The target is a signal transduction protein with CBS domains from Methanocaldococcus.

Target sequence: MVTDIPVVVAMSEPLFIKSSLSAYDAMKMMIDKGRRYCILLDENNGPVGIVTITDIIKHILLERVPPENVKIYEIATKKLVTISPDTSIEEALKIMKKYGVSKLPIVDNGKIVGIVTENELIDILPYIIDPLKELVNHLIDIINNELKEEQKKKEKVKVLVKTGK

Starting minibinder sequence: MTDREKHLEYIRKYLEREAKKALKKYQKKHGIKDKVIKKIEKKIKKEIRRQFKEIKKMNPKQQSQMHAVIYLALKIIENM

Here is the predicted structure of the unmutated complex.
């Protein structure tokens, strides 16, 4: 049950940036939005890469180029390892290990709908037991109340049929 | 609609589909009439929407925890 939790419940909103932007503009957007990674889109809104702030910093420092003179697409990882929304947390972690990645875009019907990171998947379970118990009890009450109302309806019909004679 | 609101709406719709699936299995196991299960489904989807009004106020880590709570609650109902 816990290992069957789908990645969709743990995913974060992807940050989309045009692949044509400079590394400077891309990094500024990522900082302004408090995001450490983004997905690059081409002119047709197709995903063409993923890049982290660390990738940008390393590229600029090692190549000694002004970030305004480098297109963000040049820095990006172009091969995307993706998963579906229904992929379990356990399977996602196995995929990350197998392909040596720490971030997986989630694709539904050809569109990226989210991103999961290793840390987000590990962090999901603390402090859910009490809220879970409360919600389960509430949903059971909803179900039982409807079943009681249906039984009362049947019993009322039986009384009317007997007395209407 | 903001990108965050679209993201939460996607997850809410996913969980509403899971509620329908869970209740279909519950219905089959317990022999519940279609009319009754549809009423239950409507009320559970309404509760999920109510939960999402509170989820919108939470930070992203708390949101993921509550999404998981909803999912797990539906799986427990499914197997009752």
């Amino acid at each position: 049950m816990v290992t069957d939790i789908p990645v969709v419940v743990a995913m974060s909103e992807p940050l989309f940036i045009k692949s044509s932007l400079s590394a400077y503009d891309a990094m500024k957007m990522m900082i302004d939005k408090g995001r450490r990674y983004c997905i690059l889109l081409d002119e047709n809104n197709g995903p063409v890469g993923i890049v982290t702030i660390t990738d940008i910093i390393k590229h600029i420092l090692l190549e000694r180029v002004p970030p305004e003179n480098v297109k963000i697409y040049e820095i990006a990882t172009k091969k995307l390892v993706t998963i579906s929304p229904d992929t379990s947390i356990e399977e996602a972690l196995k995929i990350m290990k197998k392909y040596g990645v720490s971030k997986l875009p989630i694709v539904d019907n050809g569109k990226i709908v989210g991103i999961v990171t290793e840390n987000e998947l590990i962090d999901i379970l603390p402090y859910i037991i009490d809220p879970l118990k409360e919600l389960v009890n509430h949903l059971i009450d909803i179900i039982n109340n409807e079943l009681k109302e249906e039984q009362k309806k049947k019993e009322k019909v039986k009384v009317l049929v007997k007395t209407g004679k | 609609m903001t990108d965050r609101e679209k993201h939460l709406e996607y997850i809410r719709k996913y969980l509403e589909r899971e509620a329908k699936k869970a209740l279909k299995k519950y219905q089959k196991k317990h022999g519940i009439k279609d009319k009754v299960i549809k009423k239950i489904e409507k009320k559970i989807k309404k509760e999920i929407r109510r939960q999402f009004k509170e989820i919108k106020k939470m930070n992203p880590k708390q949101q993921s925890q509550m999404h998981a709570v909803i999912y797990l609650a539906l799986k427990i109902i499914e197997n009752m």

All structures here are computed, so every effect on binding is a prediction, not a measurement.

The first mutant carries R4N+Y14Q. Binder Arg4 grazes target Glu13, while Tyr14 rests against target Pro6 and Val8 and hydrogen-bonds to Asp86. With these mutations, the binder is predicted to grip the target worse than the starting design. Asn4 gains a backbone hydrogen bond to Glu13, but Gln14 keeps only Val8, suggesting that the tyrosine's ring and hydroxyl are missed.

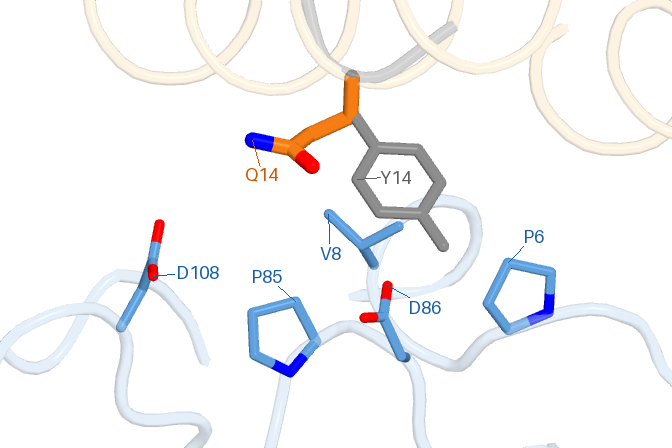
Y14Q beside target Pro6, Val8 and Asp86, with the old side chain gray, the new one orange and target residues blue. Each close-up shows one of several predicted models, with close polar atoms joined by dashes; the text follows the consensus of the predictions, so the two can differ.

L74I+M80I alters binder Leu74, which brushes target Leu139, and Met80, which lies against target Ile140. The model says the interface stays about as strong. Ile74 makes no lasting contact, and Ile80 still meets Ile140, apparently an even hydrophobic exchange. The starting design remains the incumbent.

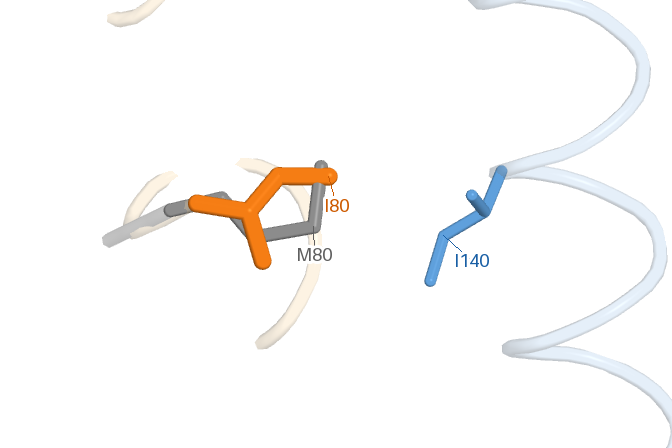
M80I beside target Ile140.

K35R+K43I+E47I changes the binder's second helix. Lys35 has no stable partner, Lys43 touches target Ile142 and forms a salt bridge with Glu146, and Glu47 hydrogen-bonds to target His138. Predicted affinity seems about the same as the incumbent's, and the mutant is set aside. Arg35 pairs with target Glu150 but approaches Lys153, while the isoleucines keep the packing without the polar bonds. Gains and losses may cancel.

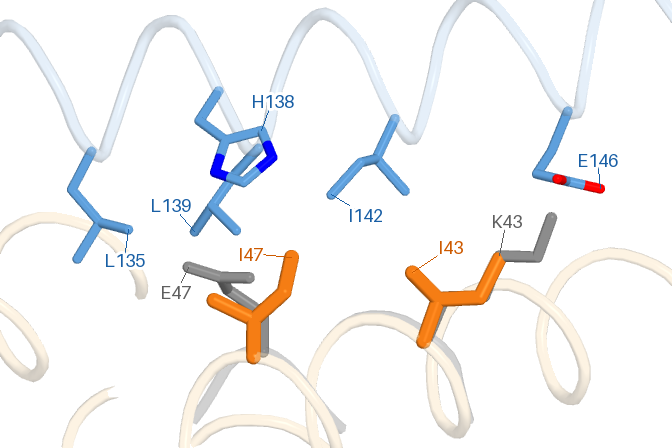
K43I+E47I near target His138, Ile142 and Glu146.

In L15I+V36I+I77F, binder Leu15 starts out skimming target Val9, Val36 meets target Glu150, and Ile77 meets target Leu139 and Ile143. Engagement with the target likely fades, according to the prediction. Ile36 keeps its partner, but Ile15 loses Val9 and Phe77 loses Leu139. The ring may fit this aliphatic surface poorly, though its effect is not isolated.

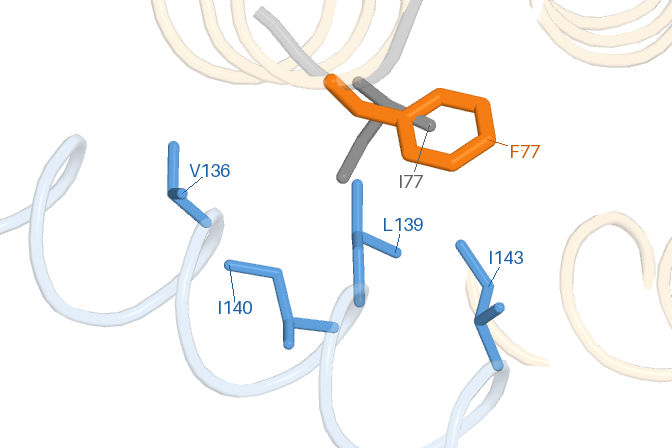
I77F among target Val136, Leu139, Ile140 and Ile143.

H7F+K33M+K39Q replaces binder His7, which lies along target Met11, Ser12 and Glu13 and hydrogen-bonds to the Met11 backbone. Binder Lys33 and Lys39 sit near target Lys154 and Lys153, respectively. This mutant is expected to bind more tightly than the incumbent, and takes its place. Phe7 covers the same loop without the hydrogen bond, while Met33 and Gln39 touch the target only lightly. More hydrophobic packing, less charge repulsion, or both could be responsible.

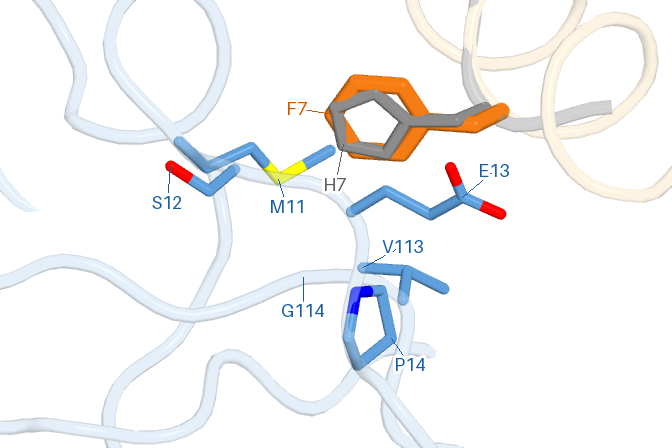
H7F against target Met11, Ser12 and Glu13.

F7M+L72P changes that loop-covering phenylalanine and binder Leu72, which contacts target Ile5 and Leu132. Against the incumbent, the computed outcome is a large loss. The binder cannot be placed reliably, so its contacts are unknown. Proline lacks a backbone amide hydrogen and plausibly disrupts the third helix, although Met7 may contribute.

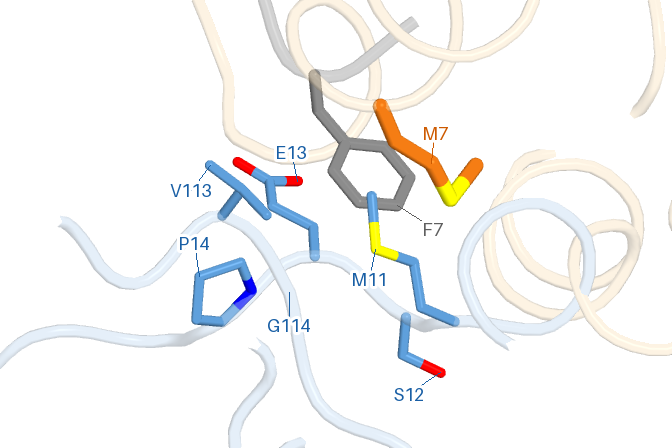
F7M laid onto the incumbent's pose near target Met11, Ser12 and Glu13.

D3L+L15K+E47Y replaces binder Asp3, near the like charge of target Glu13; Leu15, at the edge of target Val9; and Glu47, against target His138 and Ile142. The modelled grip is far worse. Leu3 makes only glancing contacts and Lys15 none that persists, while Tyr47 spreads across target Leu135, His138, Leu139 and Ile142. Hydrogen bonds from binder positions 47 and 65 disappear, but the contacts do not clearly explain so large a drop.

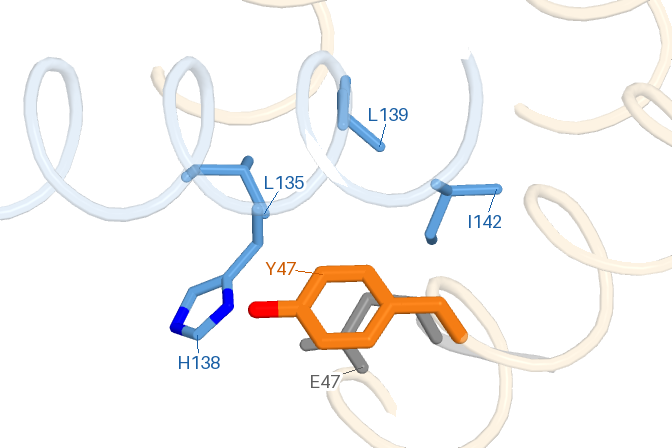
E47Y beside target Leu135, His138, Leu139 and Ile142.

I11V+K43L+A73M involves all three binder helices. Ile11 touches target Met11, Lys43 pairs with target Glu146, and Ala73 nestles against target Leu135 and Val136. The model says the interface weakens greatly, and it finds no dependable arrangement. Because an earlier mutant tolerated losing Lys43, crowding by Met73 is a reasonable suspect, perhaps compounded by the shorter Val11.

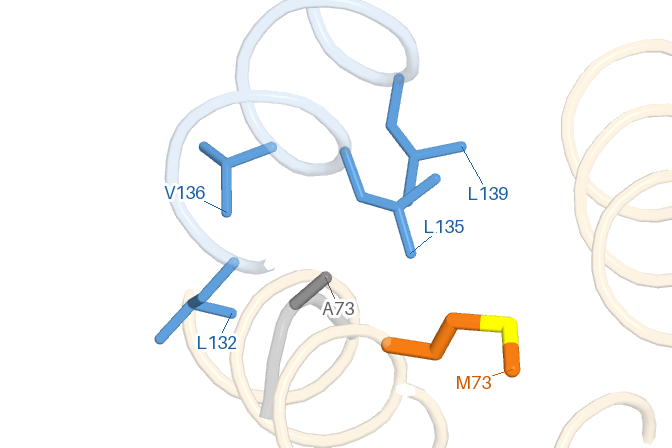
A73M laid onto the incumbent's pose near target Leu135 and Val136.

L15Y+I70V+I76V enlarges binder Leu15, beside target Val9, and shortens Ile70, on target Leu135, and Ile76, on target Leu132 and Val136. Computed affinity appears far lower than the incumbent's. Tyr15 still only grazes Val9, Val70 retains Leu135, and Val76 loses Leu132. These modest changes leave the size of the loss unexplained.

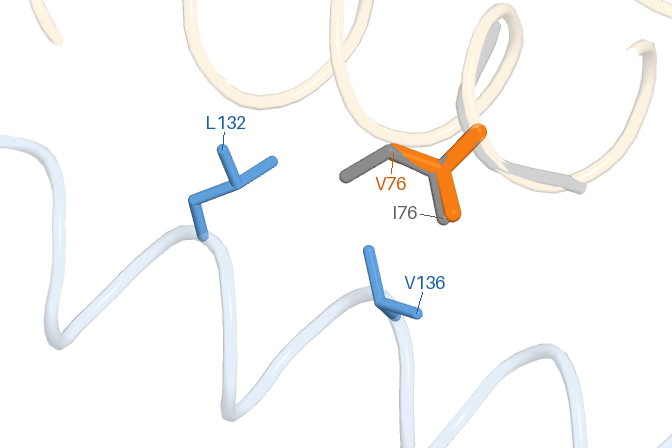
I76V beside target Leu132 and Val136.

Y14E+K43I+I44E replaces binder Tyr14, at target Pro6, Val8 and Asp86; Lys43, paired with target Glu146; and Ile44, on target Leu139 and Ile143. Predicted engagement fades sharply, and no trustworthy pose emerges. Both glutamates are plausible causes: Glu14 would face an aspartate, while Glu44 would bring charge onto a hydrophobic patch.

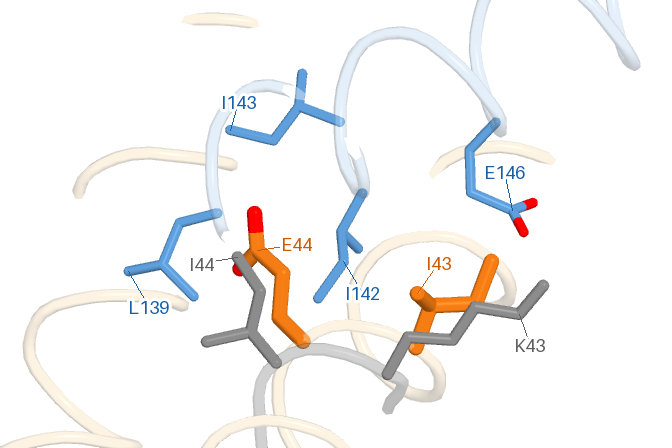
K43I+I44E laid onto the incumbent's pose near target Leu139, Ile143 and Glu146.

K61F+Q65E alters the binder's third helix, where Lys61 meets target Asp123, and Gln65 contacts target Ile124 and Ile128 and hydrogen-bonds to the Pro126 backbone. By prediction, this mutant should bind far less tightly than the incumbent. Its placement is too uncertain to assign contacts. Glutamate would put a charge among nonpolar groups and could not donate that hydrogen bond, though the bulky Phe61 may also matter.

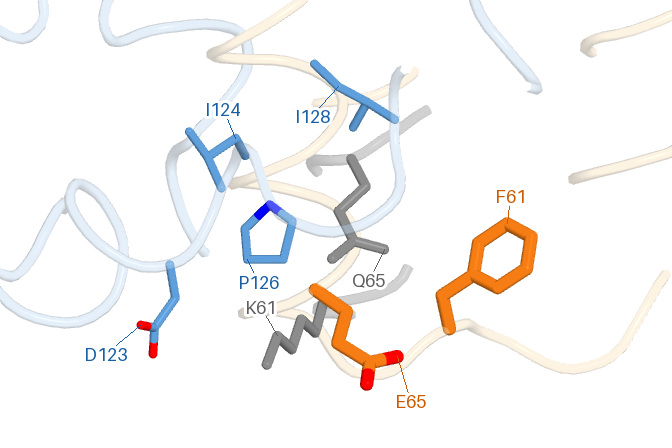
K61F+Q65E laid onto the incumbent's pose near target Asp123, Ile124, Pro126 and Ile128.

D3E+E47R lengthens binder Asp3, near target Glu13, and reverses the charge of Glu47, the partner of target His138. The predicted outcome is a wash, and the incumbent stays. Glu3 scarcely reaches Glu13, while Arg47 touches target Leu135 and still hydrogen-bonds to His138. The sign of the charge at position 47 seems unimportant.

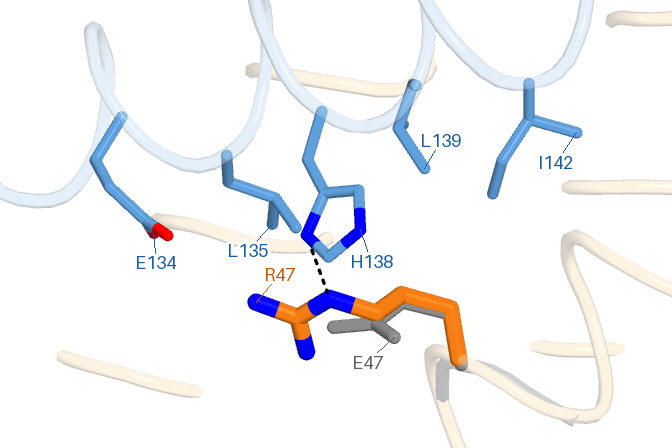
E47R near target Glu134, Leu135 and His138.

K61Q+Y71F+I76V changes binder Lys61, on target Asp123; Tyr71, on target Pro6; and Ile76, on target Leu132 and Val136. The binder is modelled to grip about as well as the incumbent, which is retained. Gln61 loosens from Asp123, Phe71 adds target Ile5, and Val76 again loses Leu132. Tolerance of Val76 here suggests that L15Y or I70V drove the earlier loss, unless its present companions compensate.

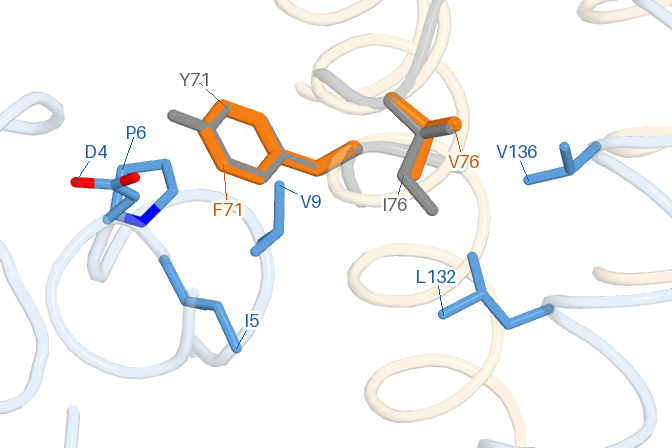
Y71F+I76V beside target Ile5, Pro6, Leu132 and Val136.

M33K+Q65I restores lysine at binder position 33, where methionine brushes target Glu150 and Lys154, and replaces Gln65, which contacts target Ile124, Pro126 and Ile128. The model says the interface strengthens, and this mutant becomes the incumbent. Ile65 gives up the hydrogen bond and lies against target Ile124 and Tyr127. Since Lys33 again faces the like charge of Lys154, hydrophobic packing at position 65 is the likelier explanation, though neither mutation is tested alone.

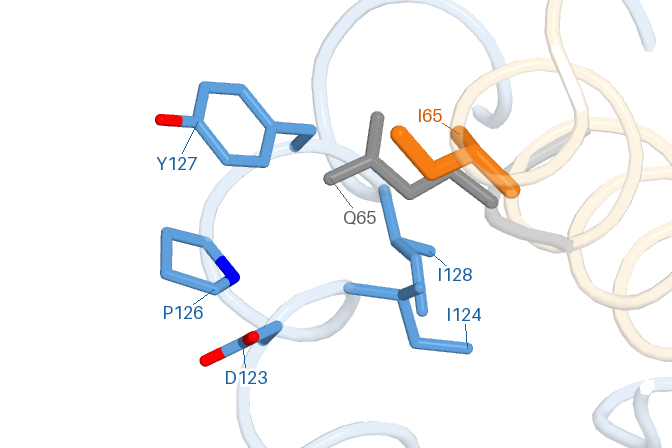
Q65I among target Ile124, Pro126, Tyr127 and Ile128.

E47Y+K61M replaces binder Glu47, now against target His138, Leu139 and Ile142, and Lys61, against target Asp123 and Tyr127. Predicted affinity seems unchanged, so neither mutation is kept. Tyr47 adds target Leu135 but loses the hydrogen bond to His138, and Met61 adds target Ile124. Tyrosine thus appears acceptable here, which shifts suspicion for the earlier loss toward D3L or L15K.

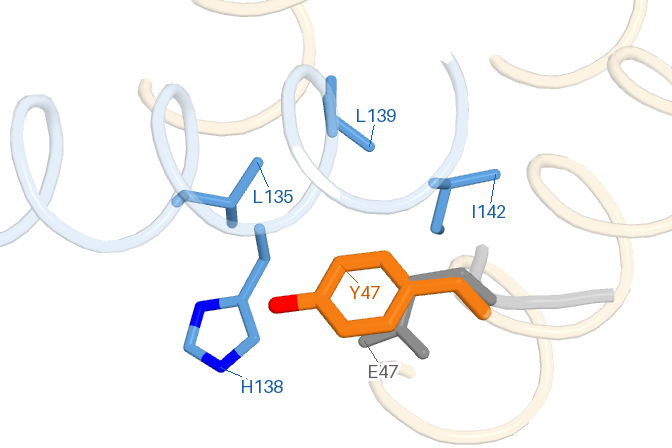
E47Y against target Leu135, His138, Leu139 and Ile142.

The best design overall carries H7F+K39Q+Q65I and is predicted to bind far better than the starting design, with a confidently modelled interface.

Final sequence: MTDREKFLEYIRKYLEREAKKALKKYQKKHGIKDKVIKQIEKKIKKEIRRQFKEIKKMNPKQQSIMHAVIYLALKIIENM

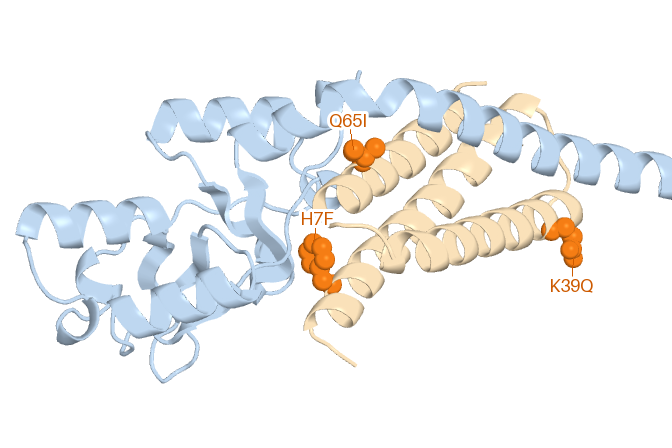
The final complex, with the target pale blue, the binder pale orange and the side chains changed by H7F+K39Q+Q65I as orange spheres.

The predictions favor a binder that covers two largely hydrophobic surfaces. Along the target's N-terminal stretch, from Pro6 to Pro14, they favor aromatic residues: binder Phe7, Tyr10 and Tyr14, with the tyrosines hydrogen-bonding to target Asp108 and Asp86, respectively. Along the target's helical surface from Ile124 to Leu147, they favor aliphatic side chains at binder positions 40, 44, 65, 69, 70, 72, 76 and 77, and probably a small one at 73. Binder Leu15 seems worth keeping, since every mutant that changes it loses ground. Position 47 accepts varied chemistry, and a neutral residue at 39 avoids a like charge on the target.

The predictions disfavor mutants with acidic residues at binder positions 14, 44 or 65, proline within the third helix, or extra bulk at 73 or 77. Because the mutations always come in groups, each of these preferences remains an inference.